Nanobody edits against an ArsR-family transcriptional regulator

An aspartate on one of the helices of the target, an ArsR-family transcriptional regulator from Aquificaceae, lay beneath the CDR3 loop of the starting nanobody (VHH). Around it were arginines, a small hydrophobic patch and a tyrosine on a strand. All structures and binding effects described here are computed estimates, which only experiments could confirm.

Target sequence: MDCKELARIFYALSEPKRLCMVKLLLEREELCVCDFMRIFKESQPKISFHLKVLREAGLVTSQKRGKWNYYRLNKEAPVIPCVEKLLKDVKLEEKIQLEVKR

Starting nanobody: QVQLQESGGGLVQAGGSLRLSCAASGGTSSPARMAWFRQAPGKAREFAAGINLPSGEIDYEDSVKGRFTISRDNAKNTMYLQMNSLKPEDTAVYYCAAGLLSSGGLLSTEKYYDYWGKGTQVTVSS

Structure prediction before any mutation:
């Protein structure tokens, strides 16, 4: 991994919503675009843009099932264990927690 | 907000059939996954059958595979469990469960279900 690759990873993670998406994928293992739209109350194009940035940085992988794309963390990405540790103490906003956990 | 009401339980002889229904009402959000769990006396609650609505995937516990069929009526917001060739071992309280997210992981994972019905008793006599 070179500096350009690492910089793309940090750019992908500089956006709070994308950090929240990563944290949600740590907790739920896999989520569809539909789930993220419901959680964030955002349109499909907006959600898909953020997921594309994460995928292009190598942080997530996707698979189409039915009409929806499902996303997972890329376990082969060396940064994921570090990001998990940083996110351990981060609290999701209360309204997001209610949508995911009640 | 979402309320689940089971029906169709009862007493049946071994080899018989029952059809359970789970009607979802309340709330403005449709469930993204639905499942049946069951709890026999003195045992932990276990997964029987589940459906992921966005993906269309269906899963069954091995002990009921081929005998139970899960289905959903899209228009009525109702899930069904057709139980054929019933055995005394199928005796349990059957719970309907619903999750608001399609969420990854197995349909059998209880923590991904946000709403639960009160359960309906199924008793299979020998």
């Amino acid at each position: 991994m070179d500096c350009k690759e690492l910089a793309r990873i940090f750019y992908a993670l500089s956006e709070p919503k994308r950090l929240c998406m990563v944290k949600l994928l740590l907790e739920r293992e896999e989520l569809c675009v539909c789930d993220f739209m419901r959680i964030f109350k955002e349109s499909q194009p907006k959600i898909s843009f953020h997921l594309k940035v994460l995928r292009e940085a190598g942080l997530v992988t996707s698979q189409k099932r039915g009409k929806w794309n499902y996303y997972r963390l890329n376990k082969e990405a060396p940064v994921i264990p570090c990001v998990e540790k940083l996110l351990k103490d981060v609290k999701l906003e209360e309204k997001i927690q209610l949508e995911v956990k009640r | 907000q979402v309320q689940l009401q089971e029906s169709g339980g009862g007493l049946v002889q071994a080899g018989g059939s029952l059809r359970l229904s789970c009607a979802a009402s309340g709330g403005t959000s449709s469930p993204a996954r639905m499942a049946w769990f069951r709890q026999a006396p003195g045992k932990a609650r276990e997964f029987a059958a589940g459906i992921n609505l966005p993906s269309g995937e269906i899963d069954y516990e091995d002990s009921v595979k081929g005998r139970f069929t899960i289905s959903r009526d899209n228009a009525k917001n109702t899930m069904y469990l057709q139980m054929n060739s019933l055995k005394p071992e199928d005796t349990a309280v059957y719970y309907c469960a619903a999750g608001l997210l399609s969420s990854g992981g197995l349909l059998s994972t209880e923590k991904y279900y946000d709403y639960w019905g009160k359960g309906t008793q199924v008793t299979v006599s020998s």

Residues are numbered sequentially along each chain, not by an antibody scheme. In the starting model, the nanobody's L101 rested on target D35, I39 and V100. The main chain of the next CDR3 residues, S102 and S103, hydrogen-bonded to target D35, and that of G104 paired with the main chain of target E30. CDR2 lay against target C34, R65 and Y70, while CDR1 reached target R38. Each edit was made on the current lead, the best design up to that point, and judged against it.

Trial 1. S102→A, in CDR3, was predicted to be very harmful. The serine had hydrogen-bonded to target D35 through its main chain, and had both hydrogen-bonded to and rested against target Y70. The alanine variant could not be placed on the target with confidence, so its contacts are unknown. Alanine is serine without the hydroxyl, which suggests that this group helped to seat the loop. The starting design remained the current lead.

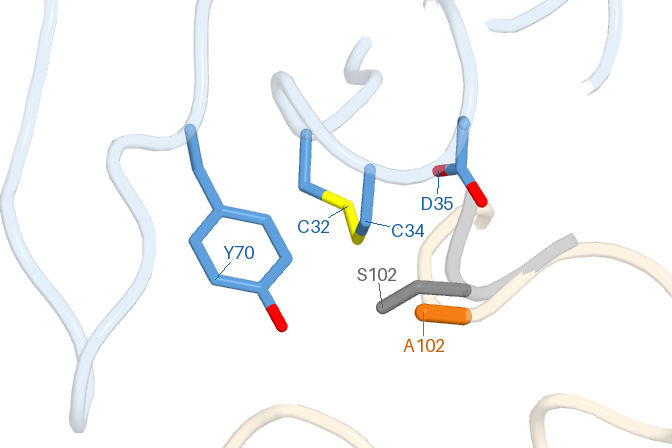
S102→A near target C32, C34, D35 and Y70, with the old side chain in gray, the new one in orange and target residues in blue. These views use one predicted model apiece and draw its polar contacts as dashes; only those that persist from model to model count as bonds in the text.

Trial 2. S102→R, at the same position, was also predicted to do severe harm. The serine's bonds to target D35 and Y70 gave way to a model with no reliable binding mode. Arginine can in principle pair with an aspartate, but it is long and bulky. Together with the alanine result, this pointed to a need for a short polar side chain here.

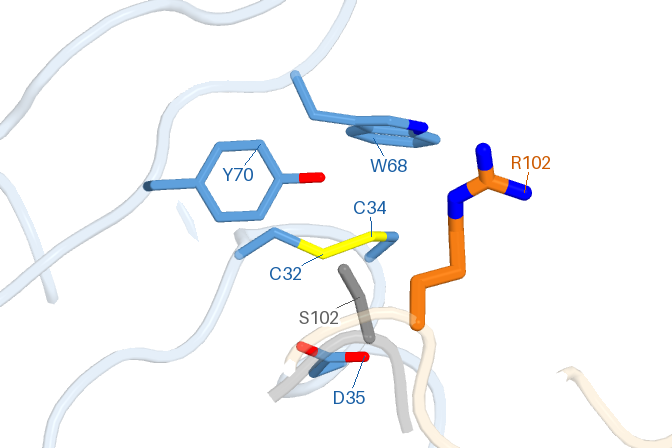
S102→R with target C32, C34, D35, W68 and Y70.

Trial 3. L106→K, further along CDR3, was predicted to be helpful. Neither the leucine nor the lysine touched the target consistently, but hydrogen bonds appeared elsewhere, from the S102 side chain to target D35 and from Y112 to the main chain of target R28. A charged residue may suit a position outside the interface better than a hydrophobic one, or it may have shifted the loop; no direct contact accounted for the gain. The edit was carried forward.

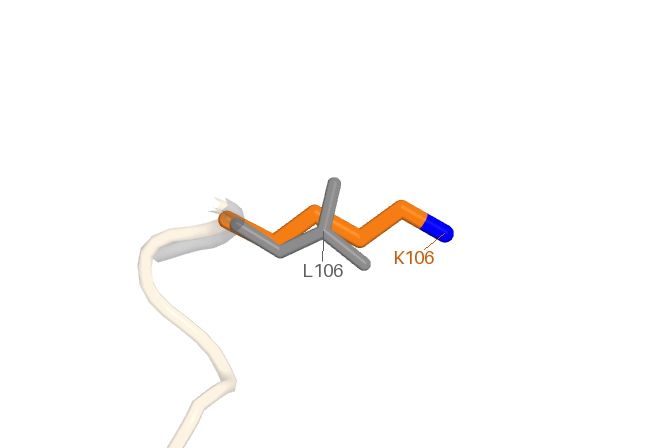
L106→K, with no target residue near enough to be drawn.

Trial 4. S102→A, repeated on the design carrying K106, again proved very harmful in the prediction. In this background the serine hydroxyl had reached both target D35 and target Y70, and without it the nanobody once more lacked a dependable placement. The same result in a second background strengthened the case for the hydroxyl.

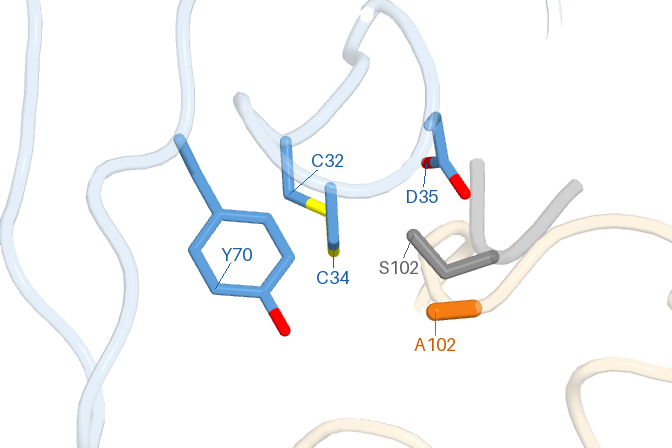
S102→A in the K106 background, with target C32, C34, D35 and Y70.

Trial 5. S103→G, in CDR3, was predicted to be very helpful. The serine had bonded to target R28 through its side chain and to target D35 through its main chain; glycine reached both through the main chain alone. Having no side chain, it probably let the loop sit closer or turn more easily. The gain came despite the loss of the hydrogen bond from N52 to target Y70 and of those that had appeared in trial 3. The design with G103 and K106 became the current lead.

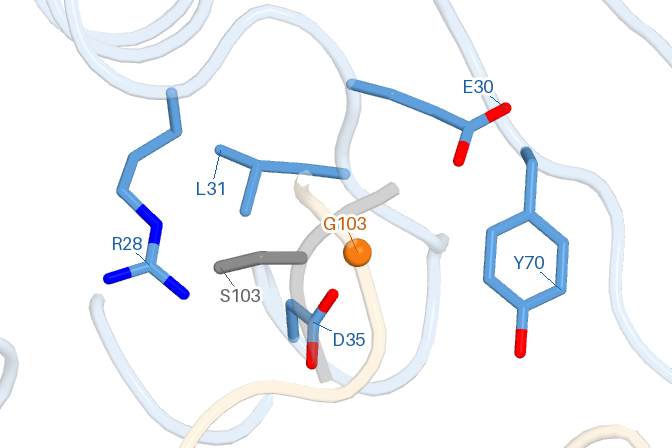
S103→G with target R28, E30, L31, D35 and Y70.

Trial 6. E57→W, in CDR2, was predicted to be harmful. The glutamate had formed a salt bridge with R65, on a strand of the target, whereas the tryptophan made no lasting contact. An aromatic ring can stack on an arginine, but that did not happen here, and the lost charge pair was the likely cost. E57 was retained.

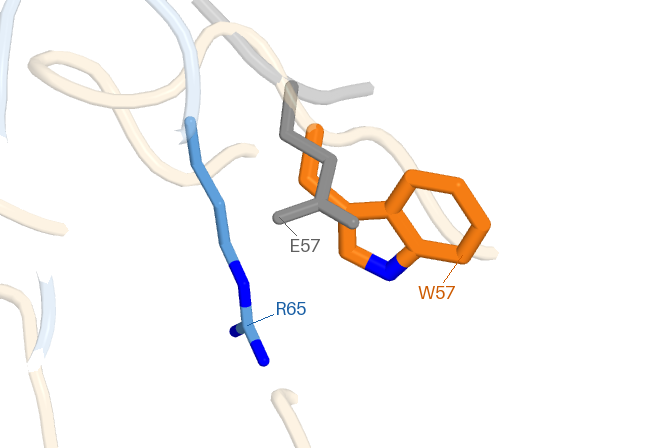
E57→W beside target R65.

Trial 7. For G103→N, the predicted harm was large. Asparagine lay against target R28 and hydrogen-bonded to its main chain, but the bonds from the glycine's own main chain to target R28 and D35 disappeared. Elsewhere, N52 regained its bond to target Y70 and the S102 side chain its bond to target D35, while Y115 came away from target R102. The new contacts apparently could not replace the close main-chain fit that glycine allowed.

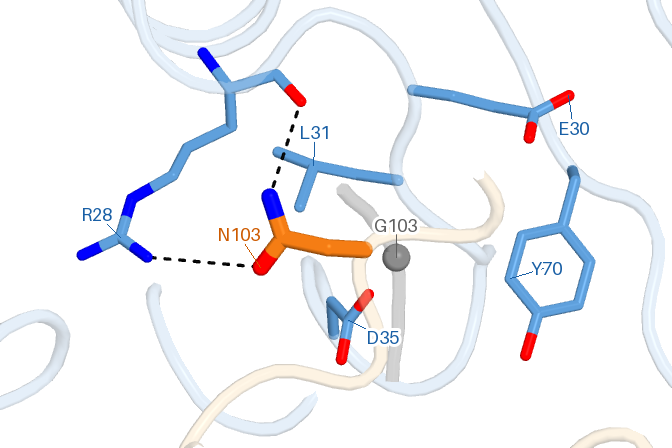
G103→N with target R28, E30, L31, D35 and Y70.

Trial 8. D114→N, near the end of CDR3, was predicted to be harmless, with no clear gain either. The aspartate had only grazed R102, the last residue of the target chain, and the asparagine instead hydrogen-bonded to the main chain of target K101. Trading a negative charge for a hydrogen bond seemed to matter little at this edge of the site, and the current lead was unchanged.

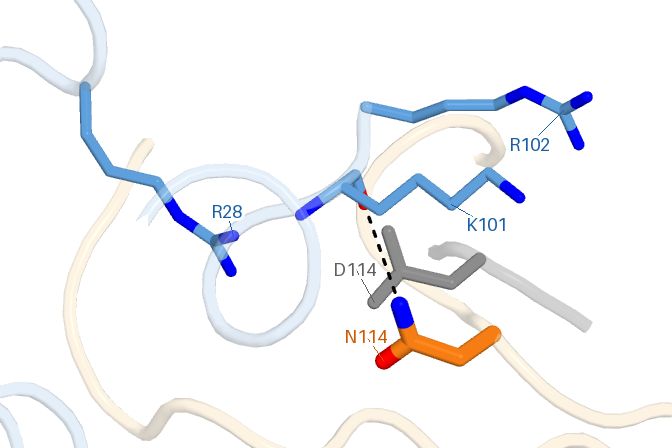
D114→N with target R28, K101 and R102.

Trial 9. Y115→K, at the neighbouring position, was predicted to be neutral. The tyrosine had lain against target R102 and hydrogen-bonded to its main chain, while the lysine held no stable contact. Chain ends are often mobile, which may be why these interactions could be given up so cheaply. The edit was not adopted.

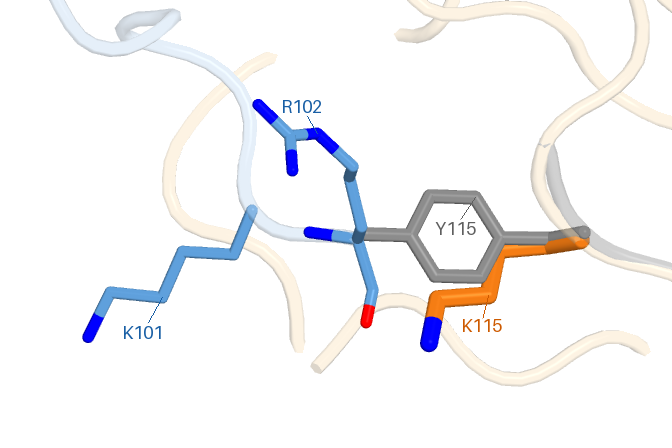
Y115→K near target K101 and R102.

Trial 10. G103→A came out as very harmful in the prediction. Alanine kept the main-chain bond to target D35 and pressed against target E30, L31 and Y70, but lost the bond to target R28. With serine, asparagine and alanine all faring far worse than glycine, even a methyl group appeared to be too much, either for the space available or for the turn the loop had to make.

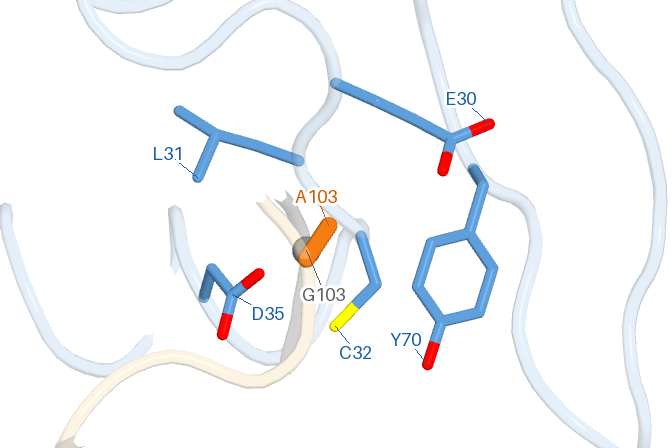
G103→A with target E30, L31, C32, D35 and Y70.

Trial 11. N52→S, in CDR2, was predicted to be strongly harmful. Both residues only brushed target Y70, so the direct contacts did not explain the outcome. Elsewhere, E57 settled against target R65 and the S102 side chain bonded to target D35, while L100 and Y115 lost their packing on target R102. The asparagine may have supported the arrangement of the nanobody's own loops, and it was kept.

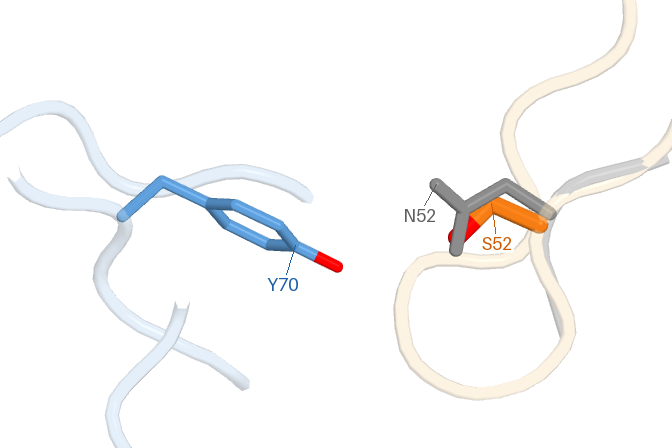
N52→S beside target Y70.

Trial 12. S30→W, in CDR1, was predicted to be harmless. The position hydrogen-bonded to target R38 through its main chain both before and after the edit, and the large ring added no contact. A main-chain bond can survive a drastic substitution when the side chain has room, as it seemingly did here. With nothing gained, S30 stayed.

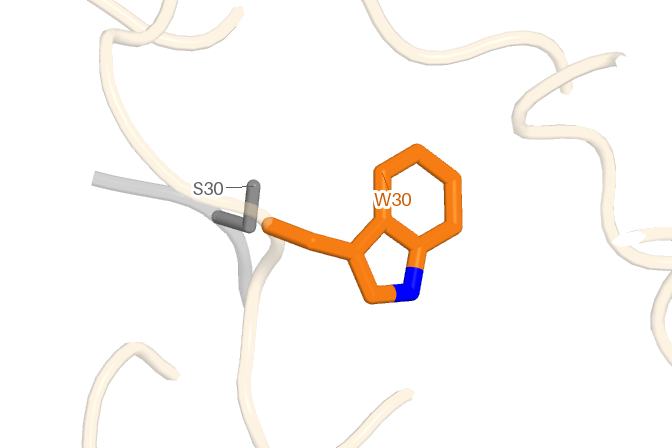
S30→W, shown without target residues because none is close enough to be drawn.

Trial 13. Y115→R made no appreciable predicted difference. Like lysine, arginine gave up the tyrosine's packing and hydrogen bond with target R102 and found no regular partner. This supported the view that the ring's hold on the end of the target chain contributed little. The current lead stood.

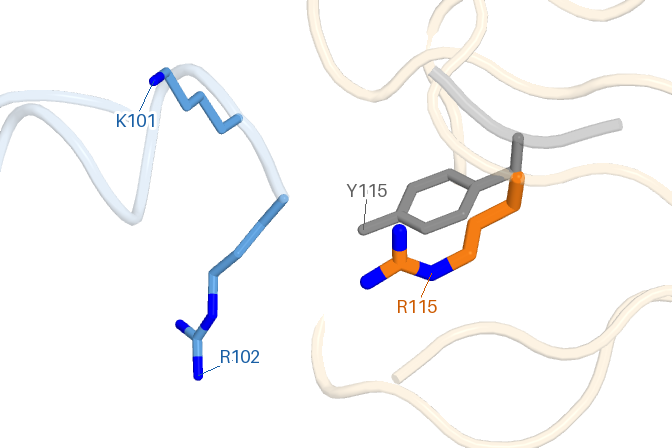
Y115→R near target K101 and R102.

Trial 14. L100→I, in CDR3, was predicted to be harmless but no improvement. The main-chain bond to target R38 persisted, and the side chain shifted its packing from target R102 to R38. Y115 also stopped leaning on target R102. Because the same packing losses had accompanied N52→S, they were unlikely by themselves to explain the harm in trial 11.

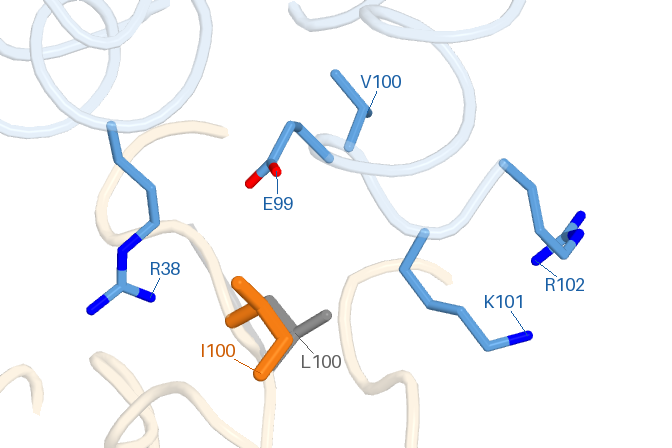
L100→I with target R38, E99, V100, K101 and R102.

Trial 15. L100→M was likewise neutral in the prediction. Methionine preserved the main-chain bond to target R38 and lay along target K101 as well as R102, while Y115 again lost its packing on target R102. Leucine, isoleucine and methionine thus seemed interchangeable, probably because the bond they shared did not involve the side chain. L100 was retained.

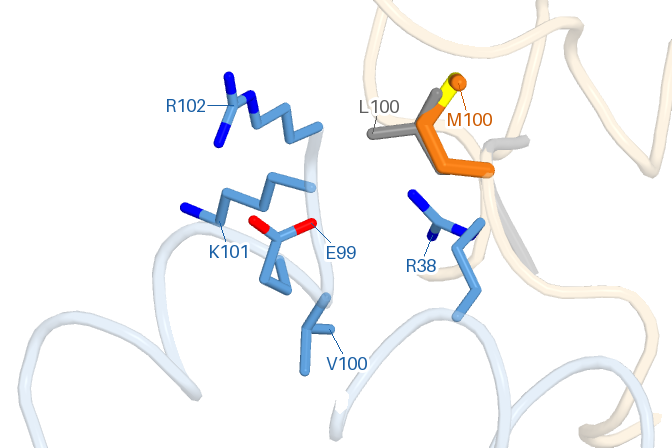
L100→M with target R38, E99, V100, K101 and R102.

Trial 16. L101→T, in CDR3, was predicted to be very harmful. The leucine had nestled among target R28, D35, I39 and V100, whereas the threonine variant yielded no trustworthy arrangement of the complex. Threonine is shorter and more polar, and presumably could not cover the hydrophobic surface of target I39 and V100. The leucine therefore looked like an anchor for the loop.

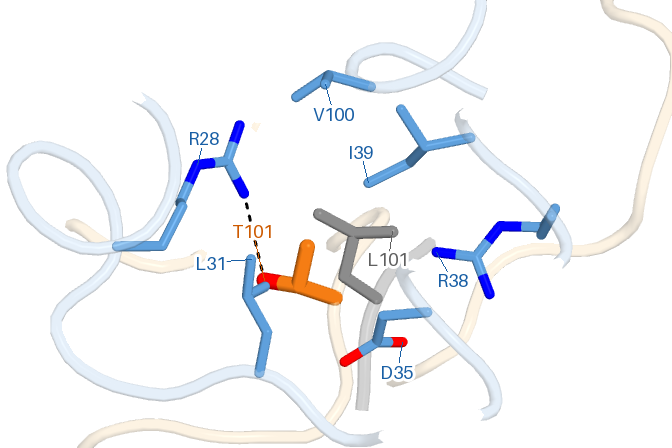
L101→T with target R28, L31, D35, R38, I39 and V100.

Trial 17. S102→P was predicted to cause a large loss. The serine had bonded to target D35 through its main chain and engaged target Y70 through its side chain; with proline, the nanobody's position on the target was left uncertain. Proline lacks both the hydroxyl and the main-chain NH, and it restricts the shape of a loop. As with alanine and arginine, the likely problem was the removal of a small hydrogen-bonding side chain.

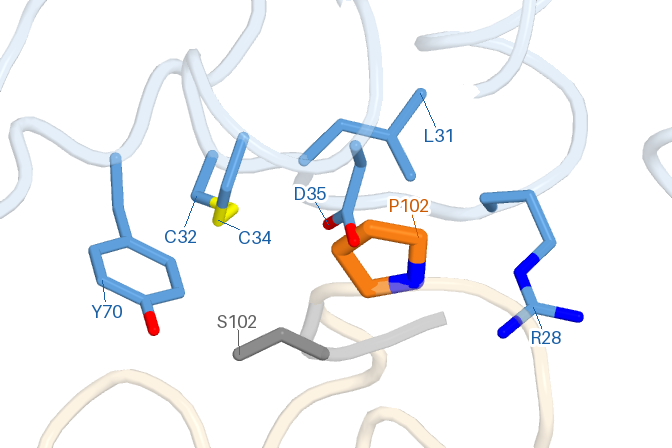
S102→P laid onto the earlier design's pose, with target R28, L31, C32, C34, D35 and Y70.

The best design overall was that of trial 5, carrying S103→G/L106→K. It was predicted to be far better than the starting nanobody, and its interface was modelled with moderate confidence.

Final nanobody: QVQLQESGGGLVQAGGSLRLSCAASGGTSSPARMAWFRQAPGKAREFAAGINLPSGEIDYEDSVKGRFTISRDNAKNTMYLQMNSLKPEDTAVYYCAAGLLSGGGKLSTEKYYDYWGKGTQVTVSS

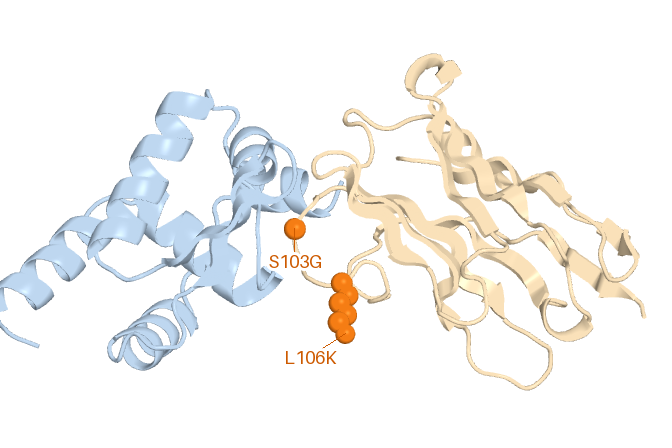
The whole final complex, with the target in pale blue, the nanobody in pale orange and the side chains that differ from the start as orange spheres.

Against this target, the predictions favored a short stretch of CDR3 fitted closely around target D35. Nanobody position 101 called for a hydrophobic side chain, leucine, against target I39 and V100. Position 102 called for serine, with its hydroxyl at target Y70 and its main chain at target D35. Position 103 did best as glycine, whose main chain bonded to target R28 and D35, next to the pairing of G104 with target E30. In CDR2, the predictions favored glutamate at 57, opposite target R65, and asparagine at 52. Away from the interface, they preferred lysine to leucine at 106, for reasons that remained uncertain.

The edits tried at nanobody positions 30, 100, 114 and 115, which touched the target through their main chain or at its chain end, were tolerated without predicted benefit. The predictions argued against a small polar residue at 101, replacing the serine at 102, adding a side chain at 103, shortening the asparagine at 52 and giving up the salt bridge at 57.